Researcher: The binder covers a face of beta strands and adjoining loops on translation initiation factor SUI1 from Piroplasmida.

The target sequence is: MPLEFDITGVTDPFSHSGGSEKGRNNCSSNFVHIRNQQRNGRKSVTTVQGLQDTLDLKKVVRALKKEFSCNGTVISHPEYGPIIQLQGDKRHDVVNFLERENLCSSDQIRLHGA

The starting design, a helical minibinder of 68 residues, is: SNSWMAIEKIVRIFNQLADALFEILKRYGDKFKEAIEEIRREAEANGLDFESILEYVLDEIAMEEAQQ

The two are predicted to dock like this:
């Protein structure tokens, strides 16, 4: 399908015939890390770190909360940047969402603990 | 990846403060302003935005009440 996603704000309409570098549009040079972290013995949260600065992370969280029917927020920290947090273990659901919505390349995703 | 332990700590602190605020608001509403202000000061001391914690907790309360 053509590149129709509003959330990303970037597209890759061309590929080079020489097998050159892929069209990466100022993605973070680092990976997108998806982790699960225990809060207490029964509750956990899923964190998503490293998405592009060009993304409106508040809109992304809003969509994730609606689709997964869970609480969530963006934790903003002056040193460590924005971290998406979702209630529960949503690691696999987040991977599917990021790939479906083309919010990062699949090769950037680092799913921890799964 | 070398920052993972710091990120884990920040997420833990966020949720510890959210849990404390949840108990105050759920049990007493906003009648315990001194305790709420202490949470605000601790959030700021850790570089966290109190308004983000508050919004998260209010959403949690609303989600619990919708399931009643």
């Amino acid at each position: 399908m053509p590149l129709e996603f509003d959330i990303t704000g970037v597209t890759d309409p061309f590929s080079h015939s020489g097998g050159s570098e892929k069209g990466r549009n100022n993605c973070s040079s680092n990976f997108v890390h998806i982790r699960n972290q225990q809060r207490n013995g029964r509750k956990s949260v899923t964190t998503v770190q490293g998405l592009q600065d060009t993304l409106d992370l508040k809109k992304v969280v809003r969509a994730l909360k609606k689709e997964f029917s869970c609480n969530g927020t963006v934790i903003s920290h002056p040193e460590y940047g924005p971290i998406i947090q979702l209630q529960g273990d949503k690691r696999h659901d987040v991977v599917n969402f990021l790939e479906r919505e083309n919010l990062c390349s699949s090769d950037q995703i680092r799913l921890h603990g799964a | 990846s070398n920052s993972w332990m710091a990120i884990e700590k920040i997420v833990r602190i966020f949720n510890q403060l959210a849990d404390a605020l949840f108990e105050i608001l759920k049990r007493y509403g906003d009648k315990f302003k001194e305790a709420i202000e202490e949470i605000r000061r601790e959030a700021e001391a850790n570089g966290l935005d109190f308004e983000s914690i508050l919004e998260y907790v209010l959403d949690e309360i609303a989600m619990e009440e919708a399931q009643q």

Modeller: Every structure here, and every gain, loss or tie, is a computational estimate rather than a measurement.

Researcher: Binder Glu8, in helix 1, rests against target Gln37 and makes a backbone hydrogen bond to it. What is the net effect of E8M on binding?

Modeller: A predicted net loss, so the starting design remains the running best. Met8 cannot be placed reliably, leaving the cause unclear.

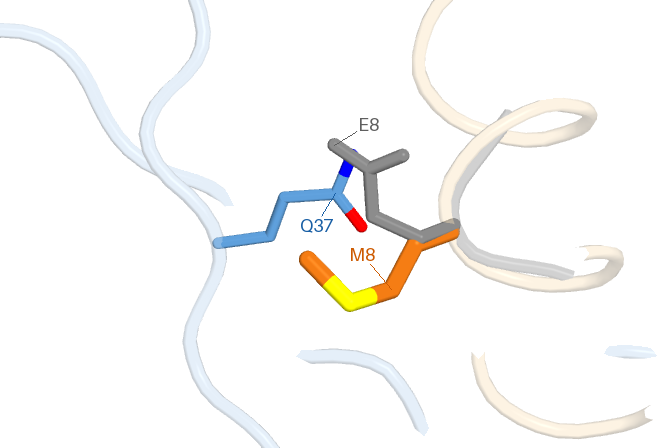
E8M beside target Gln37, with the old side chain in gray, the new one in orange and target residues in blue. In every panel, a dashed line is a polar contact in that particular model; the text goes by what most predictions agree on, which may be fewer bonds.

Researcher: Binder Asn15, in helix 1, touches target Arg39 and hydrogen-bonds to Gln85. If the running best acquires N15D, which way would binding move?

Modeller: Downward, the predictions say. Asp15 forms a salt bridge with target Arg39, and binder Glu60 gains a hydrogen bond to target Gln87. The bond to Gln85 disappears, however, so the neutral amide may be worth more than the added charge.

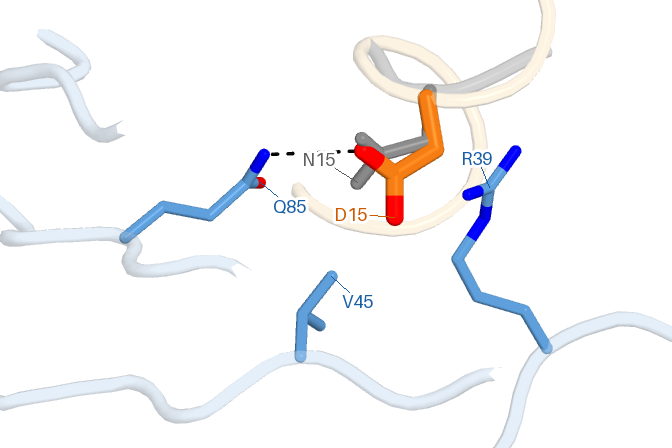
N15D with target Arg39, Val45 and Gln85.

Researcher: Binder Asp59, in helix 3, forms a salt bridge with target Lys65. Tell me whether D59N leaves binding better or worse.

Modeller: Better, as modelled, and it is carried forward. Asn59 trades the salt bridge for packing and a hydrogen bond with target Asn71. An amide, able to both donate and accept hydrogen bonds, probably suits that loop.

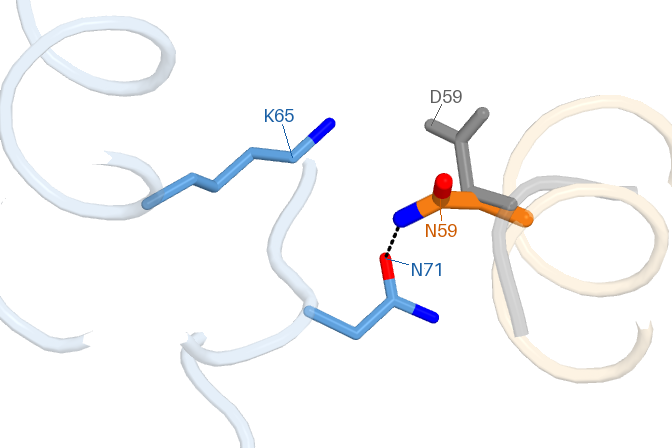
D59N with target Lys65 and Asn71.

Researcher: Binder Ser52, in helix 3, only grazes target Thr73 and Val74. Weaker or stronger with S52M?

Modeller: Weaker, by prediction, so serine stays. Methionine brushes the same residues plus target Lys58, perhaps adding bulk without finding anywhere to bury it.

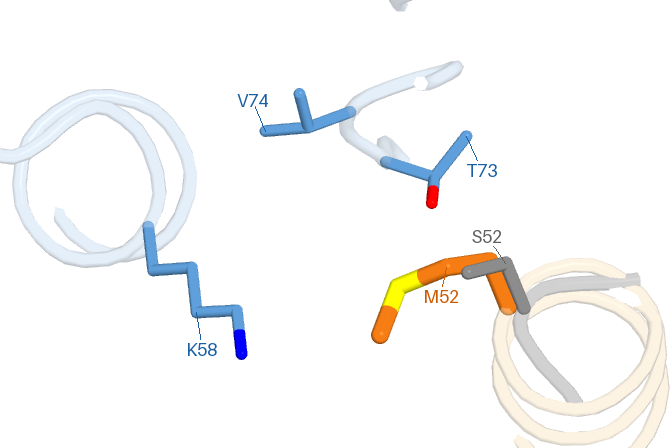
S52M with target Lys58, Thr73 and Val74.

Researcher: Binder Met63, in helix 3, lies against target Cys70 and Asn71. Is M63T likely to harm binding?

Modeller: Yes, the predicted harm is large, and methionine stays. Thr63 holds no lasting contact, and binder Asn59 stops packing against target Asn71. Threonine seems too short to reach this loop.

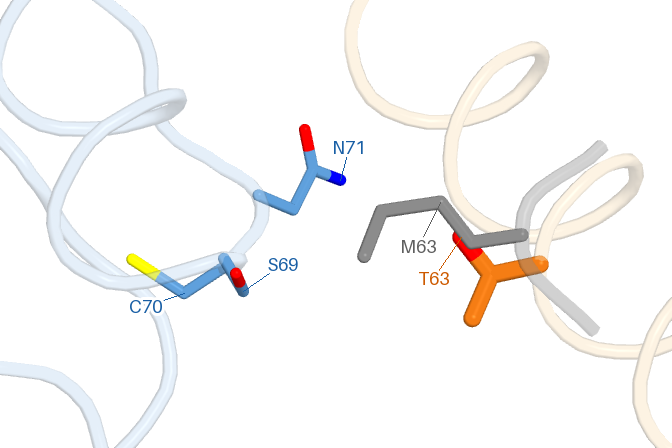
M63T with target Ser69, Cys70 and Asn71.

Researcher: Binder Glu8 still has its packing and backbone hydrogen bond with target Gln37. What is the net effect of E8M now that the running best carries D59N?

Modeller: A computed net gain, and it is kept. Met8 preserves both interactions, so the contacts explain neither the gain nor the reversal. One verdict on a substitution may not transfer even to a nearly identical design.

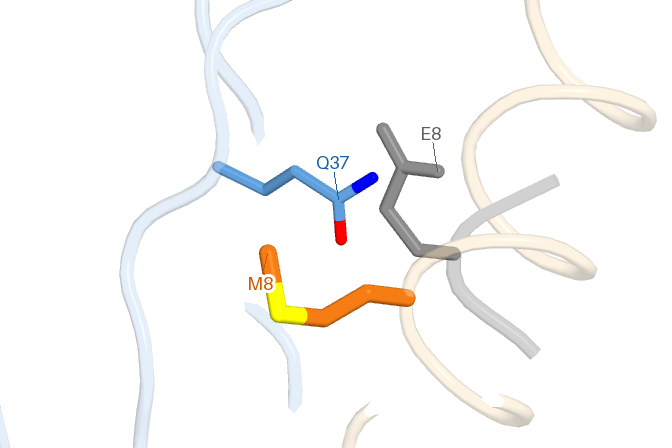
E8M with target Gln37.

Researcher: Binder Ala6 in helix 1 touches target Tyr80, Asn46 in helix 2 makes a backbone hydrogen bond to target His77, and Glu60 in helix 3 hydrogen-bonds to target Asn71. Which way would A6I/N46H/E60Q move binding?

Modeller: Downward is the expectation, so none is kept. Ile6 and Gln60 retain those contacts, but His46 only skims target His77, and binder Ile7 loses target Tyr80. Either loss could matter, and no single substitution can be blamed.

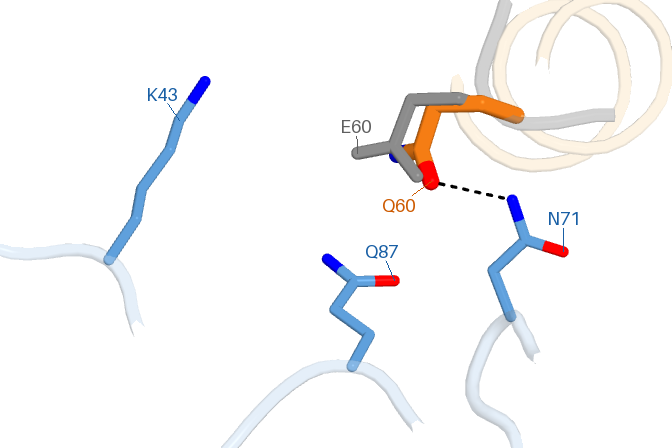
E60Q with target Lys43, Asn71 and Gln87.

Researcher: In helix 1, binder Ile7 touches target Gln49, Tyr80 and Ile83, while binder Ile10 touches target His77 and Tyr80. Phe32, in binder helix 2, has no stable target contact. Does I7V/I10Y/F32G leave binding better or worse?

Modeller: Better in the predictions, making this variant the running best. Val7 keeps target Tyr80 and Ile83, and Tyr10 lies across target Ile75, His77 and Pro78, although binder Asn46 loses its backbone bond. The broad ring may suit that loop, but the three substitutions share the credit.

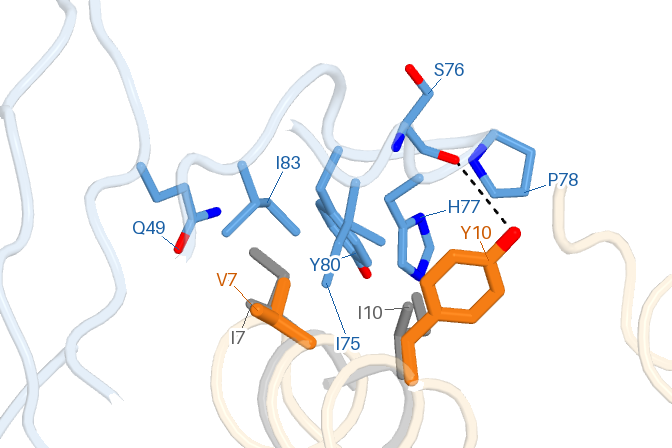
I10Y and I7V with target Gln49, Ile75, His77, Pro78, Tyr80 and Ile83.

Researcher: Binder Trp4, in helix 1, leans on target Arg35. Ala20 in that helix has no persistent target contact, and binder Ser52 grazes target Thr73. Weaker or stronger with W4F/A20R/S52T?

Modeller: Stronger, as computed, and all three carry forward. Phe4 contacts both target His33 and Arg35, Arg20 finds no steady partner, and Thr52 just brushes target Thr73 and Val74. The smaller ring may fit the strand better, though its effect is not isolated.

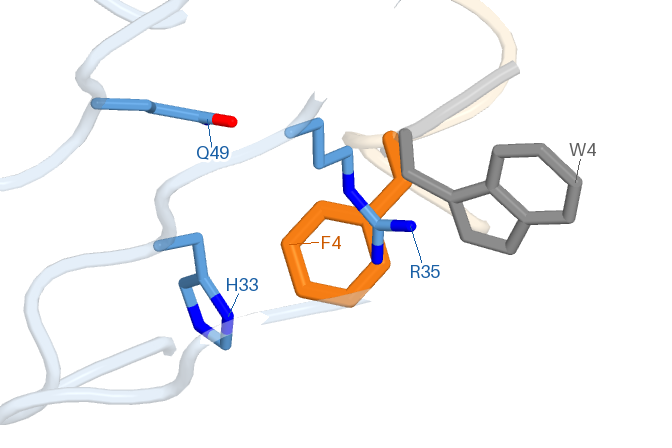
W4F with target His33, Arg35 and Gln49.

Researcher: Binder Met8 engages target Gln37, Phe14 in the same helix covers target Thr73 and Ile75, and binder Asn15 meets target Arg39 and Gln85. Is M8T/F14Y/N15Y likely to be harmful?

Modeller: Yes, harm is predicted, and the variant is dropped. Thr8 keeps only the backbone bond, Tyr14 packs as before, and Tyr15 lies against target Arg39, Val45 and Gln85. Despite added packing elsewhere, binder positions 15 and 56 both lose their hydrogen bonds to Gln85. As with N15D, leaving that amide less well paired may be costly.

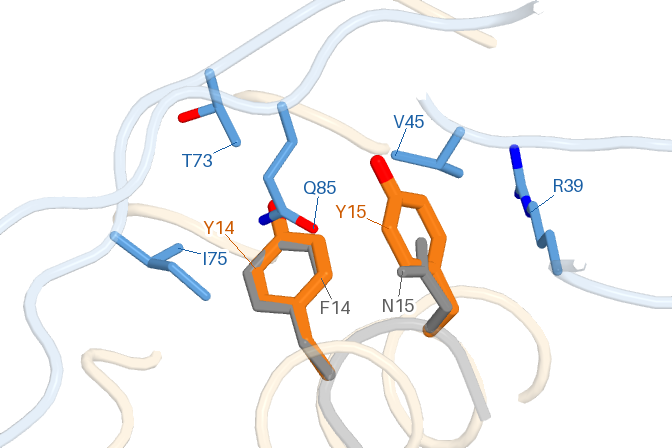
N15Y and F14Y with target Arg39, Val45, Thr73, Ile75 and Gln85.

Researcher: Binder Phe4 sits against target His33 and Arg35. What is the net effect of F4M?

Modeller: No net effect is predicted, so Phe4 stays. Met4 touches only Arg35, suggesting that nonpolar packing there is enough and the His33 contact is dispensable.

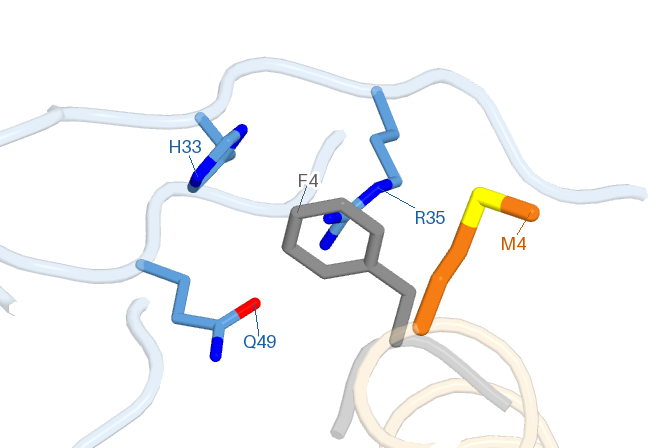
F4M with target His33, Arg35 and Gln49.

Researcher: Binder Val7 contacts target Tyr80 and Ile83. If the running best acquires V7P, where would binding go?

Modeller: Downward, as modelled, so valine stays. Pro7 keeps only Tyr80, and its neighbours shift: binder Ser3 loses target Tyr80, binder Tyr10 trades target Pro78 for Tyr80, and binder Val11 picks up target Ile83. Proline lacks a backbone hydrogen-bond donor and may distort helix 1.

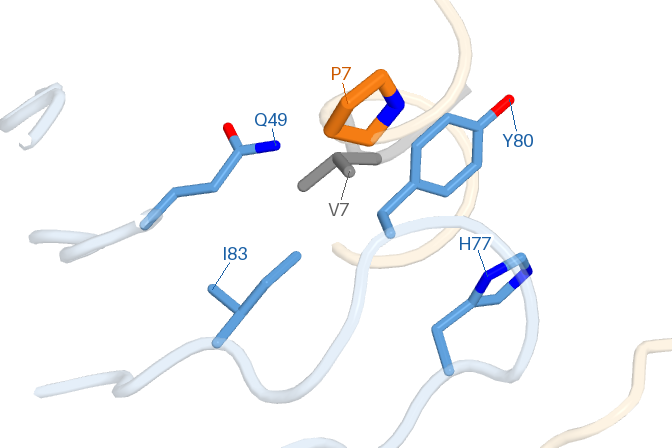
V7P with target Gln49, His77, Tyr80 and Ile83.

Researcher: Binder Tyr10 covers target Ile75, His77 and Pro78, and in the running best also hydrogen-bonds to the backbone of target Ser76. Tell me whether Y10Q binds better or worse.

Modeller: Neither; predicted binding is about equal, and Tyr10 stays. Gln10 keeps the Ser76 bond and His77 contact, while binder Gly47 adds a backbone hydrogen bond to Ser76. Polar contacts may make up for the missing ring.

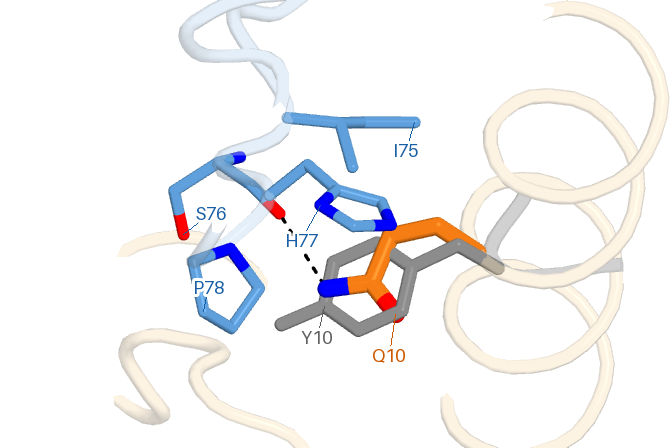
Y10Q with target Ile75, Ser76, His77 and Pro78.

Researcher: Binder Tyr56, in helix 3, spans target Asn71, Gly72 and Thr73, with a backbone hydrogen bond to Asn71 and another hydrogen bond to Gln85. Binder Tyr10 lies around target His77, and binder Asn59 holds Asn71. Weaker or stronger with Y10I/Y56W/N59D?

Modeller: Neither, by prediction, so the running best stands. Ile10 touches target His77 and Tyr80, and Asp59 returns to target Lys65. Trp56 keeps tyrosine's other contacts but exchanges the Gln85 hydrogen bond for packing against target Gln85 and Gln87. Gains and losses may cancel.

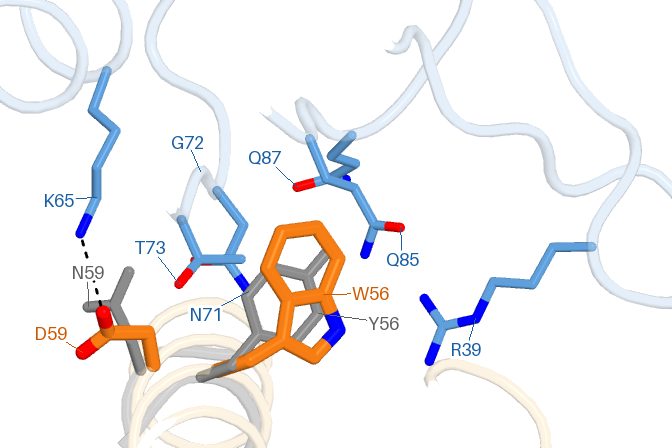
Y56W and N59D with target Lys65, Asn71, Gly72, Thr73, Gln85 and Gln87.

Researcher: Binder Val11, in helix 1, rests on target Gln37 and Thr47. Binder Met8 also engages Gln37, and binder Met63 covers target Cys70 and Asn71. Is M8T/V11L/M63Y likely to be harmful?

Modeller: Yes, weaker binding is expected, and none is kept. Thr8 hardly reaches Gln37, and Leu11 leaves it, touching target Thr47, Ile75 and Ile83. Tyr63 keeps its packing and hydrogen-bonds to the Cys70 backbone, but binder Asn59 loses Asn71. The looser hold on Gln37 and Asn71 plausibly outweighs the additions.

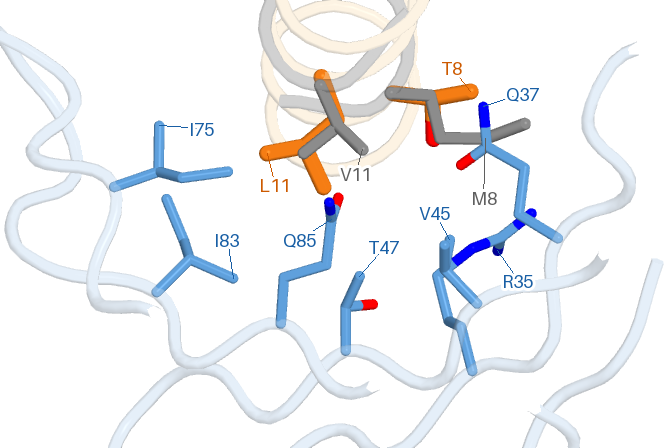
V11L and M8T with target Gln37, Thr47, Ile75 and Ile83.

Researcher: Binder Phe4 touches target His33 and Arg35, binder Val11 touches target Gln37 and Thr47, and binder Glu60 now forms salt bridges with target Arg39 and Lys43. What is the net effect of F4D/V11Y/E60Q?

Modeller: A large predicted loss, so the variant is dropped. Asp4 forms a salt bridge with Arg35 and Tyr11 adds target Val45, but Gln60 exchanges its salt bridges for a hydrogen bond to target Asn71. Binder Met8 also loses Gln37 entirely. Crowding by tyrosine and the lost charge pairing could both contribute.

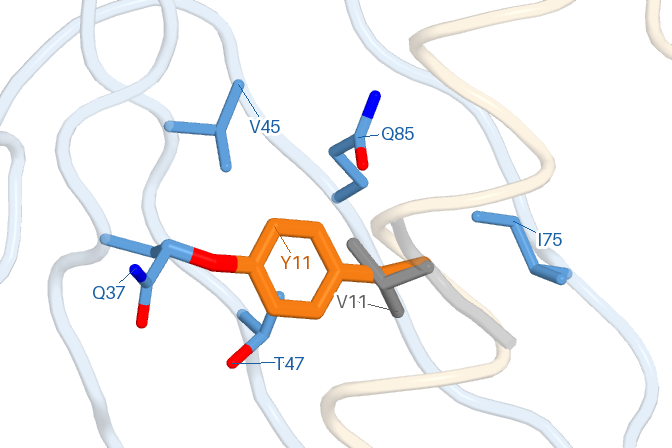
V11Y with target Gln37, Val45, Thr47, Ile75 and Gln85.

Researcher: Which design comes out best overall?

Modeller: The one carrying W4F/I7V/E8M/I10Y/A20R/F32G/S52T/D59N. It is predicted to bind far better than the start, with a confidently modelled interface.

Its sequence is: SNSFMAVMKYVRIFNQLADRLFEILKRYGDKGKEAIEEIRREAEANGLDFETILEYVLNEIAMEEAQQ

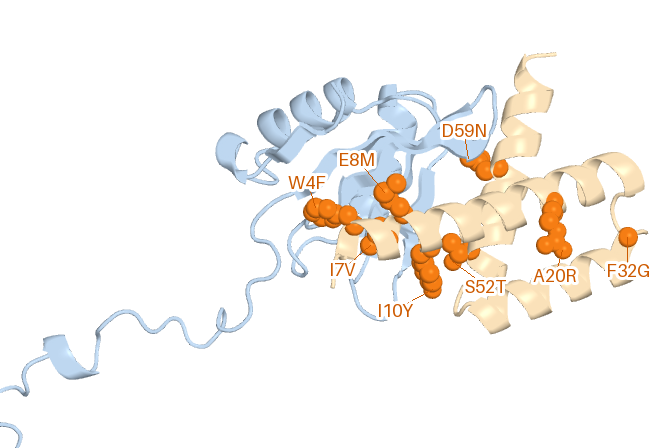
The whole final complex, with the target pale blue, the binder pale orange and side chains that differ from the start as orange spheres.

Researcher: What does this target want from a binder?

Modeller: The predictions favor helices 1 and 3 carrying the interface. On helix 1, they favor phenylalanine or methionine at 4 against target Arg35, a branched nonpolar residue at 7 against target Tyr80 and Ile83, and Met8 with a compact Val11 around target Gln37. Position 10 takes tyrosine or glutamine, both bonding to target Ser76. Binder Phe14 covers target Thr73 and Ile75, and binder Asn15 pairs with target Gln85.

On helix 3, they favor an aromatic at 56, an amide at 59 and a long side chain at 63, all gathered around target Asn71. Binder Asp19 and Glu60 supply negative charge near target Arg39, though neither is tested alone.

They disfavor proline at 7, aspartate at 15, methionine at 52 and especially threonine at 63. Larger residues at 11 and removing the charge at 60 also look unfavorable, although that evidence comes only from combined substitutions.